The target is dynein light chain from Alveolata.

Target sequence: MTERNVTWVVCEMDQDMKNDVEQQVNRAIDQKETEKEISEYIKSFFDKKYSPNWHCVVGKHFASYVTYTSKHYIFFYIGQMAILLYKL

Starting binder sequence: QKFISDGYDLFINIGYNKESGRAIINVLAKRDDDEAFPLARAKADKDDIDNAEFIFLTDDEELQAAVKKEAKKALRKLLQ

Modelled complex:
Amino acid sequence: MTERNVTWVVCEMDQDMKNDVEQQVNRAIDQKETEKEISEYIKSFFDKKYSPNWHCVVGKHFASYVTYTSKHYIFFYIGQMAILLYKL
Amino acid sequence: QKFISDGYDLFINIGYNKESGRAIINVLAKRDDDEAFPLARAKADKDDIDNAEFIFLTDDEELQAAVKKEAKKALRKLLQ
């Protein structure tokens, strides 16, 4: 497995959950080809492990306005890819 | 989305925690064909937007002022 450089921009999430984010984003990129597929992979994992409803956005750059539940929000880069993951 | 300072496009991401009444703001910048990059972060209380705490990744004071202006504007719209 290839370890990629992750830049944590904003993290309101406990450490165990953050560890899952790092692991699952790397797995998603290893297995999926598109940003949509990557976002779907990550969302599906978190819905299953941490209960619905999670939302994931993947892209090179984007604007967003969301409401989230305390301790369930993270925004980071992996390489040149920006990823937002949060739970409503 | 497109903001001032000599050709930078800004992409503002706001997460609002309705439980605490606080917002996390992340500002990305992009110029032309270059990759987007983090430019600023902030935390703000919905009742005290003027005192939002900004951390900038640039020394350019004019750019800092522009970012503060646009981020606060976006935050105020969120509260409507």
């Amino acid at each position: 497995m290839t370890e990629r450089n992750v830049t944590w921009v904003v993290c309101e999430m406990d450490q165990d959950m953050k560890n899952d984010v790092e692991q699952q984003v790397n797995r998603a990129i290893d297995q999926k080809e598109t940003e949509k597929e990557i976002s779907e992979y990550i969302k599906s994992f978190f819905d299953k492990k941490y209960s619905p409803n999670w939302h994931c956005v993947v892209g090179k750059h984007f604007a967003s306005y969301v409401t989230y539940t305390s301790k369930h929000y993270i925004f980071f880069y992996i390489g040149q890819m920006a990823i937002l993951l949060y739970k409503l | 989305q497109k903001f001032i300072s000599d050709g930078y496009d800004l992409f503002i991401n706001i997460g609002y925690n309705k439980e605490s009444g606080r917002a996390i703001i992340n500002v990305l910048a992009k110029r032309d064909d270059d990759e987007a990059f983090p430019l600023a972060r902030a935390k703000a209380d919905k009742d005290d937007i003027d005192n939002a705490e900004f951390i900038f990744l640039t020394d350019d004071e004019e750019l800092q002022a522009a970012v503060k202006k646009e981020a606060k504007k976006a935050l105020r719209k969120l509260l409507q």

All structures and effects on binding described here were inferred by computation, not observed in experiments.

## Variant 1: I12->M and L78->T

With I12->M and L78->T, the binder was predicted to bind more tightly than the starting design, and it became the reference for subsequent changes. Strand residue 12 kept its backbone hydrogen bond to target S64, and helix residue 78 still lay against target Y65. Elsewhere, binder K18, E19 and N26 gained contacts with target T69, S70 and V9, respectively, while E19 lost a hydrogen bond to S70. Neither change could be credited separately.

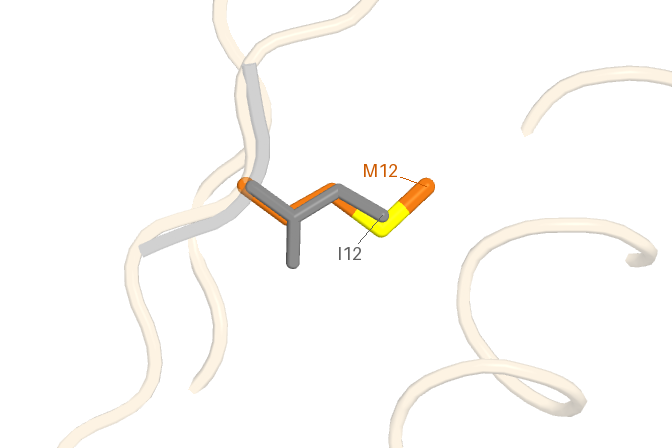
Binder change I12->M, with the old side chain gray and the new one orange; target residues, blue in other close-ups, are too distant to appear. Dashes in these pictures mark polar contacts in a single prediction; the discussion ignores those that don't recur across predictions.

## Variant 2: F11->L and T78->W

Combining F11->L with T78->W gave a variant predicted to bind much more weakly than the reference. In the binder's strand, F11 had touched target H61 and F62, whereas leucine reached only H61, and nearby binder N13 lost its packing against target F62 and A63. W78 added a hydrogen bond to target Y65. Losing the aromatic ring, adding bulk to the helix, or both may have outweighed that bond.

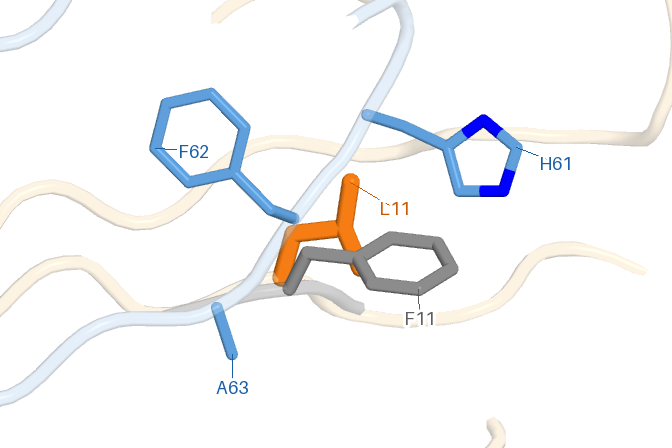
Binder change F11->L beside target H61, F62 and A63.

## Variant 3: F37->Y and I55->V

The changes F37->Y and I55->V left predicted binding about the same and were not kept. Binder strand residue 37 only grazed target Y77 with either ring, and loop residue 55 had no lasting contact with the target. An added hydroxyl and a shorter side chain probably mattered little at such peripheral sites.

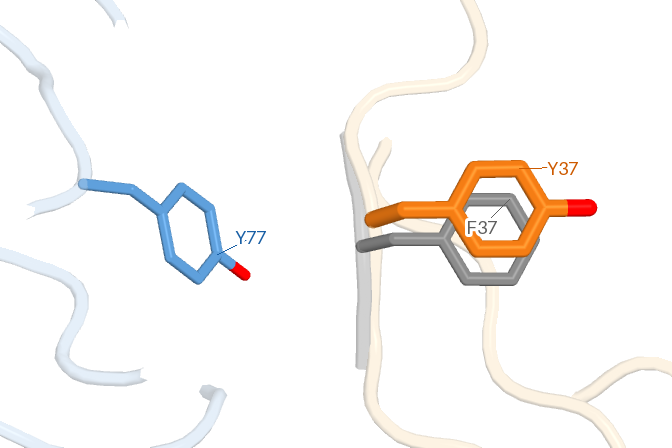
Binder change F37->Y near target Y77.

## Variant 4: F11->V and I14->D

The variant carrying F11->V and I14->D was predicted to bind far more weakly. Binder V11 touched target F62 and A63 but no longer H61. D14 preserved the backbone hydrogen bonds to target S64 and V66, yet placed a carboxylate against target Y65, where isoleucine had offered a nonpolar surface. Partly burying that charge may have been costly, although the loss of F11 could also have contributed. A new salt bridge between binder D34 and target K60 did not compensate.

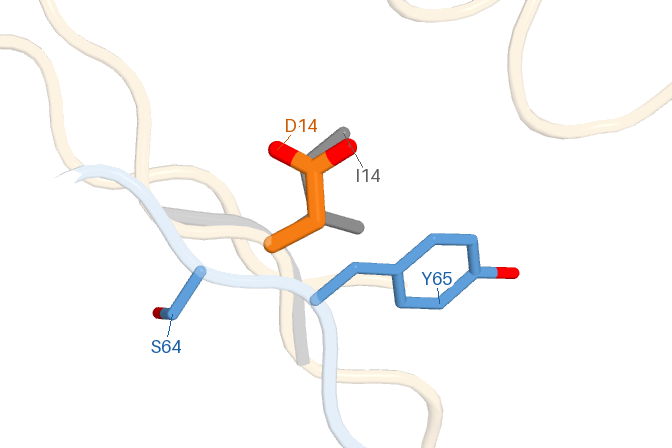
Binder change I14->D with target S64 and Y65.

## Variant 5: F11->W

With F11->W alone, the binder was predicted to bind more weakly than the reference. Tryptophan rested against target H61 and F62 just as phenylalanine had, so the larger ring found no new partner. The contacts did not explain the decline.

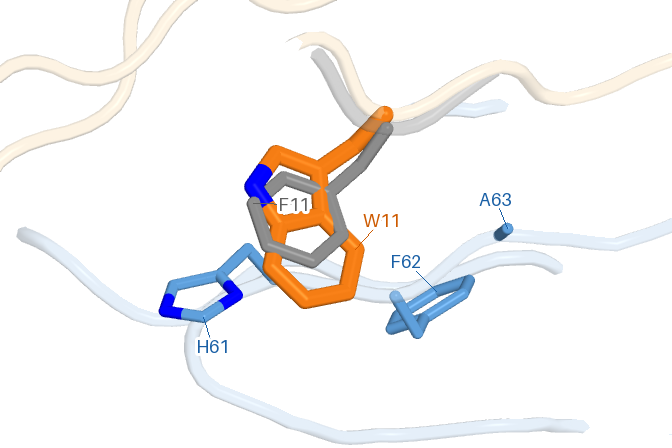
Binder change F11->W next to target H61, F62 and A63.

## Variant 6: E35->P and R41->H

Together, E35->P and R41->H yielded a binder predicted to bind more tightly, which became the reference. Binder loop residue 35 still met target Q80, and strand residue 41 still met target V10. Farther away, binder E19 regained a hydrogen bond to target S70, while binder Y16 and N17 lost some contacts. Proline may have stiffened the loop, and histidine may have suited a nonpolar valine better than charged arginine did, but neither was tested alone.

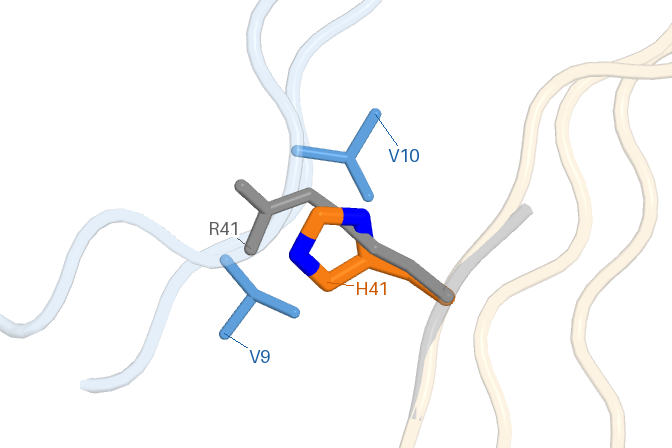
Binder change R41->H alongside target V9 and V10.

## Variant 7: I14->L and E19->R

After I14->L and E19->R, the binder was predicted to bind more weakly. L14 retained isoleucine's backbone pairing with target S64 and V66 and its contact with Y65. In the binder's loop, E19 had hydrogen-bonded to the backbone and side chain of target S70, whereas arginine found no stable partner. That loss was the more visible explanation, though leucine's different branching may also have mattered.

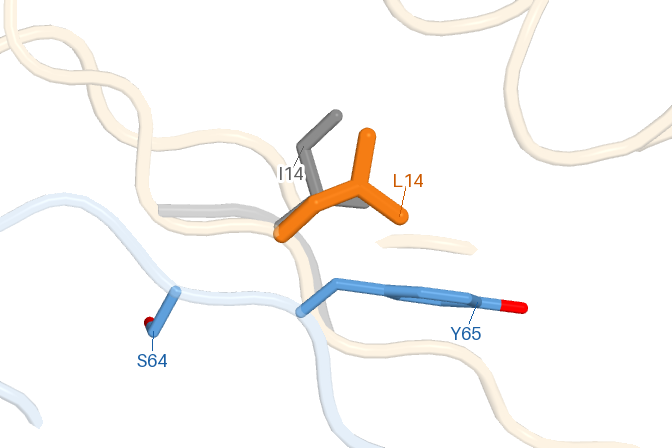
Binder change I14->L beside target S64 and Y65.

## Variant 8: Y16->F and P38->R

The pair Y16->F and P38->R produced a variant predicted to bind more weakly. Binder residue 16 kept its backbone bonds to target V66 and Y68, but its packing shifted from Y65 to T67. Binder P38 had nestled against target V9 and Y77, while arginine instead hydrogen-bonded to the V9 backbone. Binder N13 also lost packing against target F62 and A63. Reduced nonpolar contact was a plausible cause, but the two changes could not be separated.

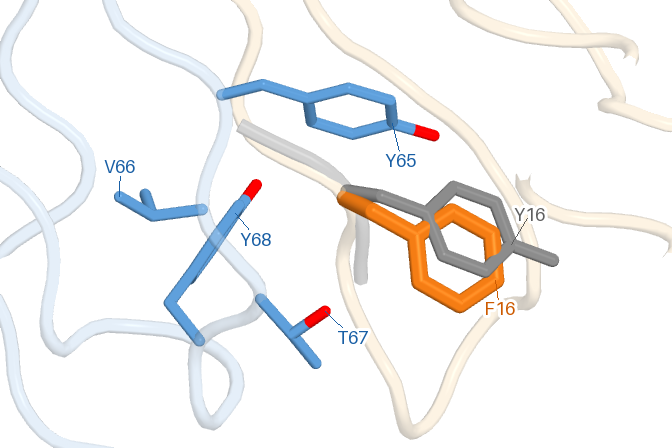
Binder change Y16->F with target Y65, V66, T67 and Y68.

## Variant 9: P38->A

Carrying only P38->A, this variant was predicted to bind more weakly than the reference. Alanine in this binder strand still touched target V9 but not Y77, and binder A36 lost contact with target H61. New hydrogen bonds from binder N26 and H41 did not make up the difference. Both replacements of P38 had given up Y77, suggesting that the fit of proline's ring against that tyrosine was useful.

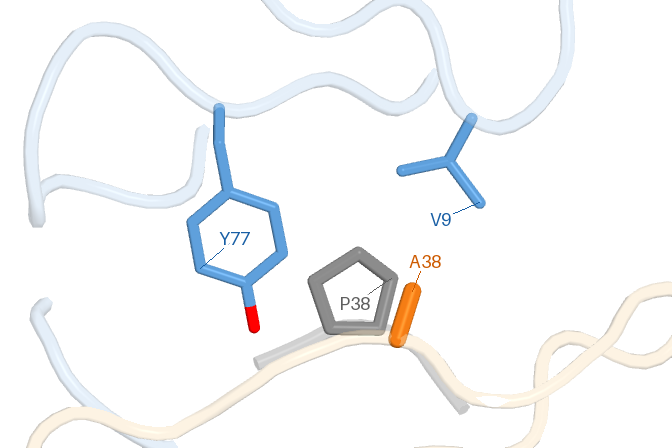
Binder change P38->A near target V9 and Y77.

## Variant 10: N13->Q and G15->A

Predicted binding was essentially unchanged by N13->Q and G15->A, so the reference stayed. Binder Q13 kept the contacts with target F62, A63 and F75 but lost asparagine's hydrogen bond to S64. Along the same strand, the methyl group of A15 settled against target Y68 and Y73, which glycine had only skimmed, and elsewhere binder K43 formed a salt bridge with target E12. The gains and the loss may have cancelled.

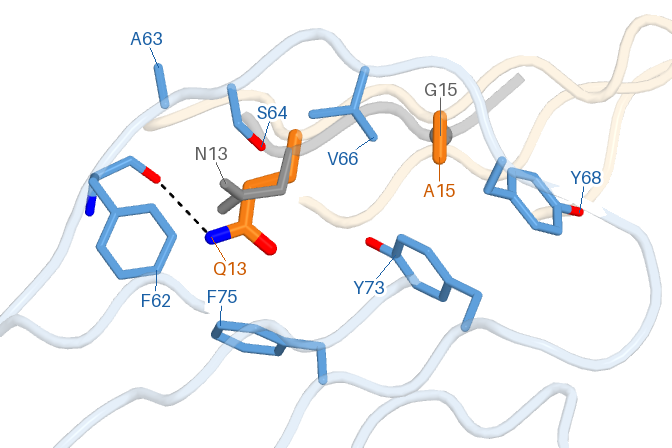
Binder changes N13->Q and G15->A among target F62, A63, S64, Y68, Y73 and F75.

## Variant 11: F11->W

When F11->W was made in the reference containing P35 and H41, the variant was predicted to bind about as tightly, and it was not kept. Either ring again lay against target H61 and F62. These contacts did not reveal why the same change had been unfavorable in variant 5.

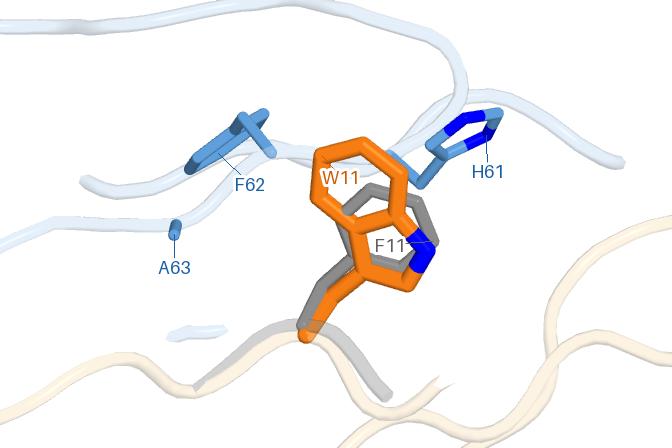
Binder change F11->W with target H61, F62 and A63.

## Variant 12: T78->H

The single change T78->H gave a binder predicted to bind more weakly. Histidine stayed against target Y65 and added a hydrogen bond to it through its own backbone. As with tryptophan in variant 2, an extra bond from this helix position brought no overall benefit. A bulky ring may have fitted less comfortably here than threonine, although the contacts did not show this.

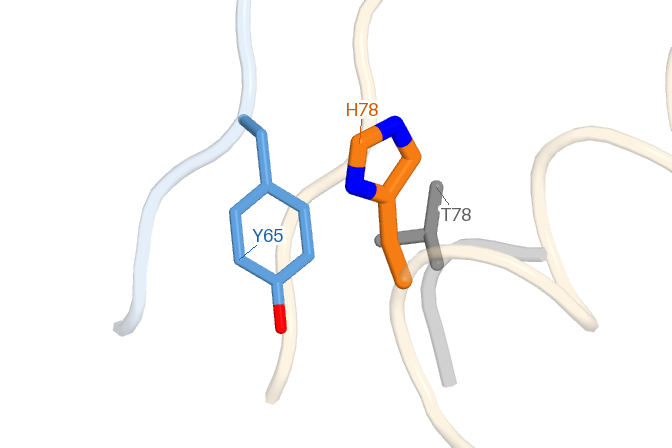
Binder change T78->H beside target Y65.

## Variant 13: N26->I

With N26->I, the binder was predicted to bind more tightly, and this variant became the reference. Asparagine in this binder strand had touched only target F75, whereas isoleucine reached V9 and V10 as well. A branched hydrocarbon side chain, which also favors strand structure, probably matched this nonpolar patch better than an amide that must shed water to be buried. Because the change was made alone, the gain could be assigned to it.

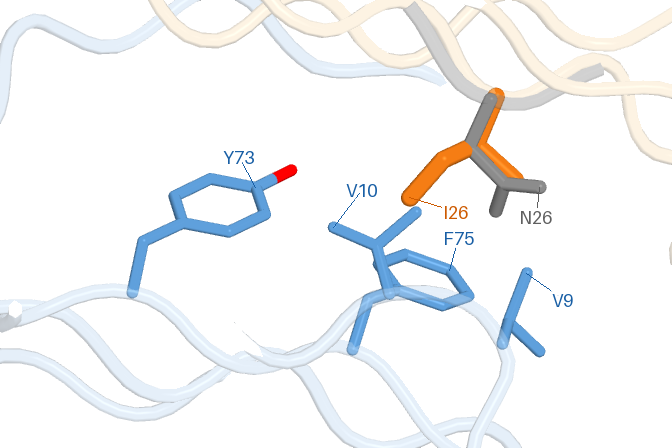
Binder change N26->I among target V9, V10, Y73 and F75.

## Variant 14: M12->I

Restoring the starting residue through M12->I made no appreciable difference to predicted binding, and M12 remained in the reference. Either residue bonded to target S64 through the backbone alone, which probably made the side chain unimportant. This hinted that L78->T had mattered more in variant 1, though the surrounding sequence had since changed.

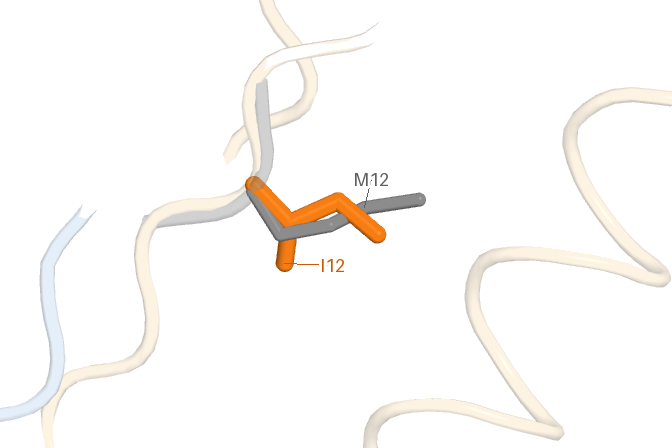
Binder change M12->I, with no target residue near enough to be shown.

## Variant 15: I24->V

The I24->V variant was predicted to bind about as tightly as the reference and was not carried forward. The shorter strand residue kept target V10 and Y73 but lost Y68, while neighboring binder I26 picked up a contact with Y73. The nonpolar patch appeared to tolerate this small trim.

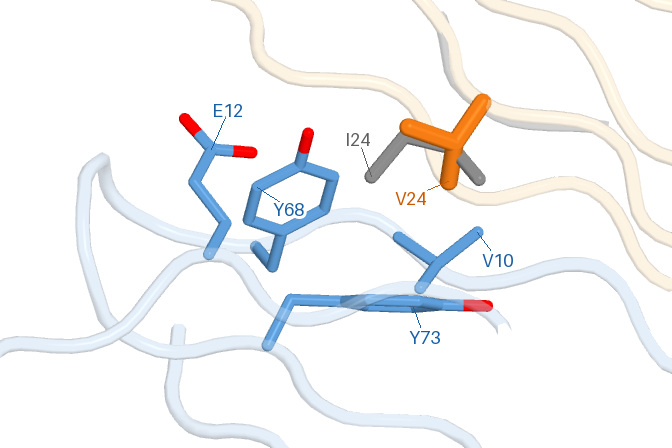
Binder change I24->V near target V10, E12, Y68 and Y73.

## Variant 16: K30->Y and A36->Q

A binder bearing K30->Y and A36->Q was predicted to bind much more weakly. Its strand residue 30 and loop residue 36 both touched target H61 before and after. Binder P35 lost target Q80, while binder N17 and E19 gained contacts with target S70. Two bulkier side chains may have crowded H61 and displaced the loop, but the contacts alone did not account for so large a drop.

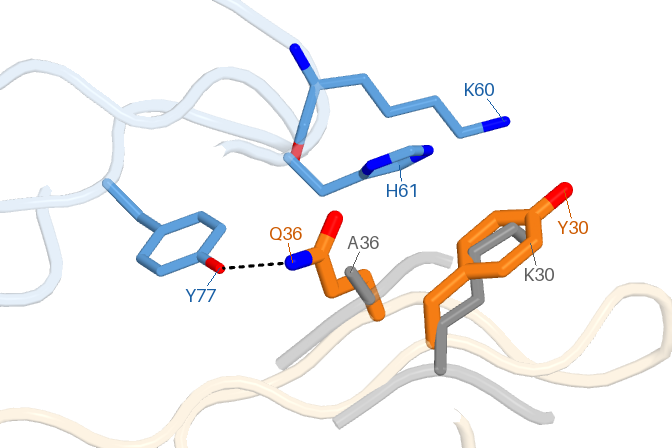
Binder changes K30->Y and A36->Q with target K60, H61 and Y77.

## Variant 17: N17->H and L28->I

Introducing N17->H and L28->I left predicted binding much as it was, and neither was kept. Binder I28 touched target H61, F75 and Y77 from its strand, as leucine had. Binder H17 lay along target Y68, T69 and S70, but the hydrogen bonds to S70 from binder residues 17 and 19 disappeared. Broader packing may have offset the lost polar contacts.

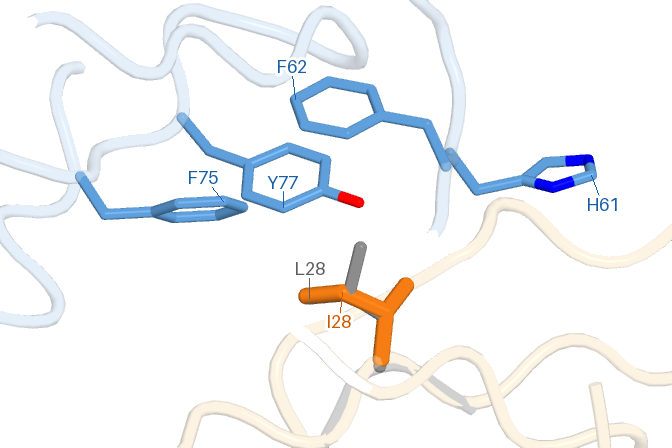
Binder change L28->I among target H61, F62, F75 and Y77.

## Variant 18: F11->W and A36->P

With F11->W and A36->P, the binder was predicted to bind about as tightly as the reference, which was retained. Binder W11 added target A63 to its contacts with H61 and F62, and loop residue P36 reached target K60 as well as H61. Binder K30, however, lost H61, so contacts in this region seemed to have been rearranged without net benefit.

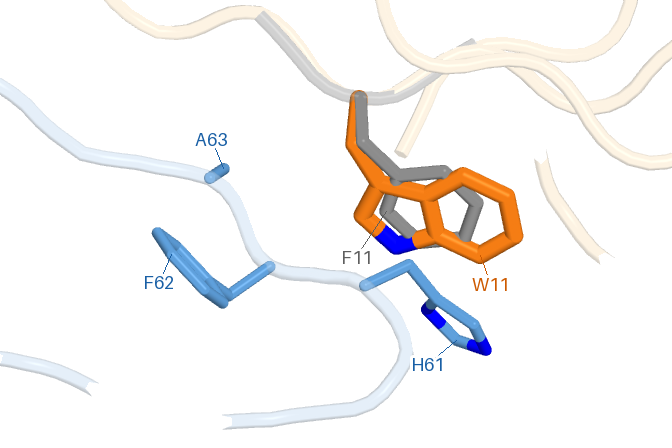
Binder change F11->W alongside target H61, F62 and A63.

## The final design and what the target favored

The best design was variant 13, which carried I12->M, N26->I, E35->P, R41->H and L78->T. It was predicted to bind far more tightly than the starting design, and its interface was modelled with confidence.

Final binder sequence: QKFISDGYDLFMNIGYNKESGRAIIIVLAKRDDDPAFPLAHAKADKDDIDNAEFIFLTDDEELQAAVKKEAKKALRKTLQ

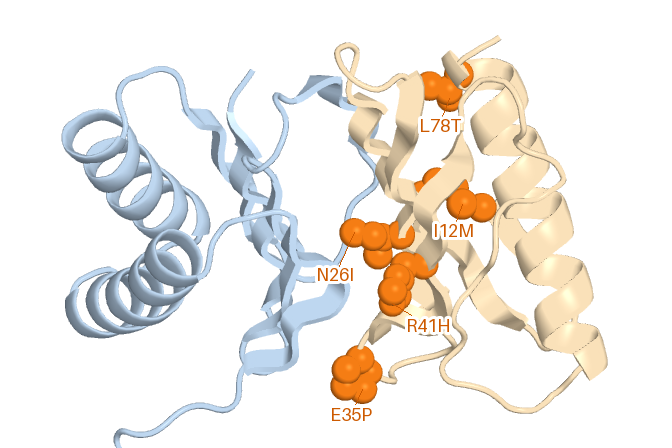
The whole final complex, with the target pale blue, the binder pale orange and side chains that differ from the start shown as orange spheres.

The predictions favored a binder strand whose backbone, at positions 12, 14 and 16, paired with target S64, V66 and Y68. Along that strand, nothing tried surpassed phenylalanine at 11 against target H61 and F62, or isoleucine at 14 against Y65. Binder N13, N17 and E19 supplied hydrogen bonds to target S64 and S70, although added packing could apparently stand in for them.

Beside this pairing, the models favored nonpolar side chains over the target's valines and aromatic rings. The clearest case was isoleucine at binder position 26, against target V9, V10 and F75, supported by aliphatic residues at 24 and 28 and proline at 38 against target Y77. Binder P35 and H41 were favored as a pair, and compact threonine suited position 78.

The predictions argued against replacing binder P38 or placing a bulky ring at 78. On the less certain evidence of paired changes, they also disfavored a smaller aliphatic residue at 11, a negative charge at 14, arginine at 19, and enlarging 30 and 36 together around target H61.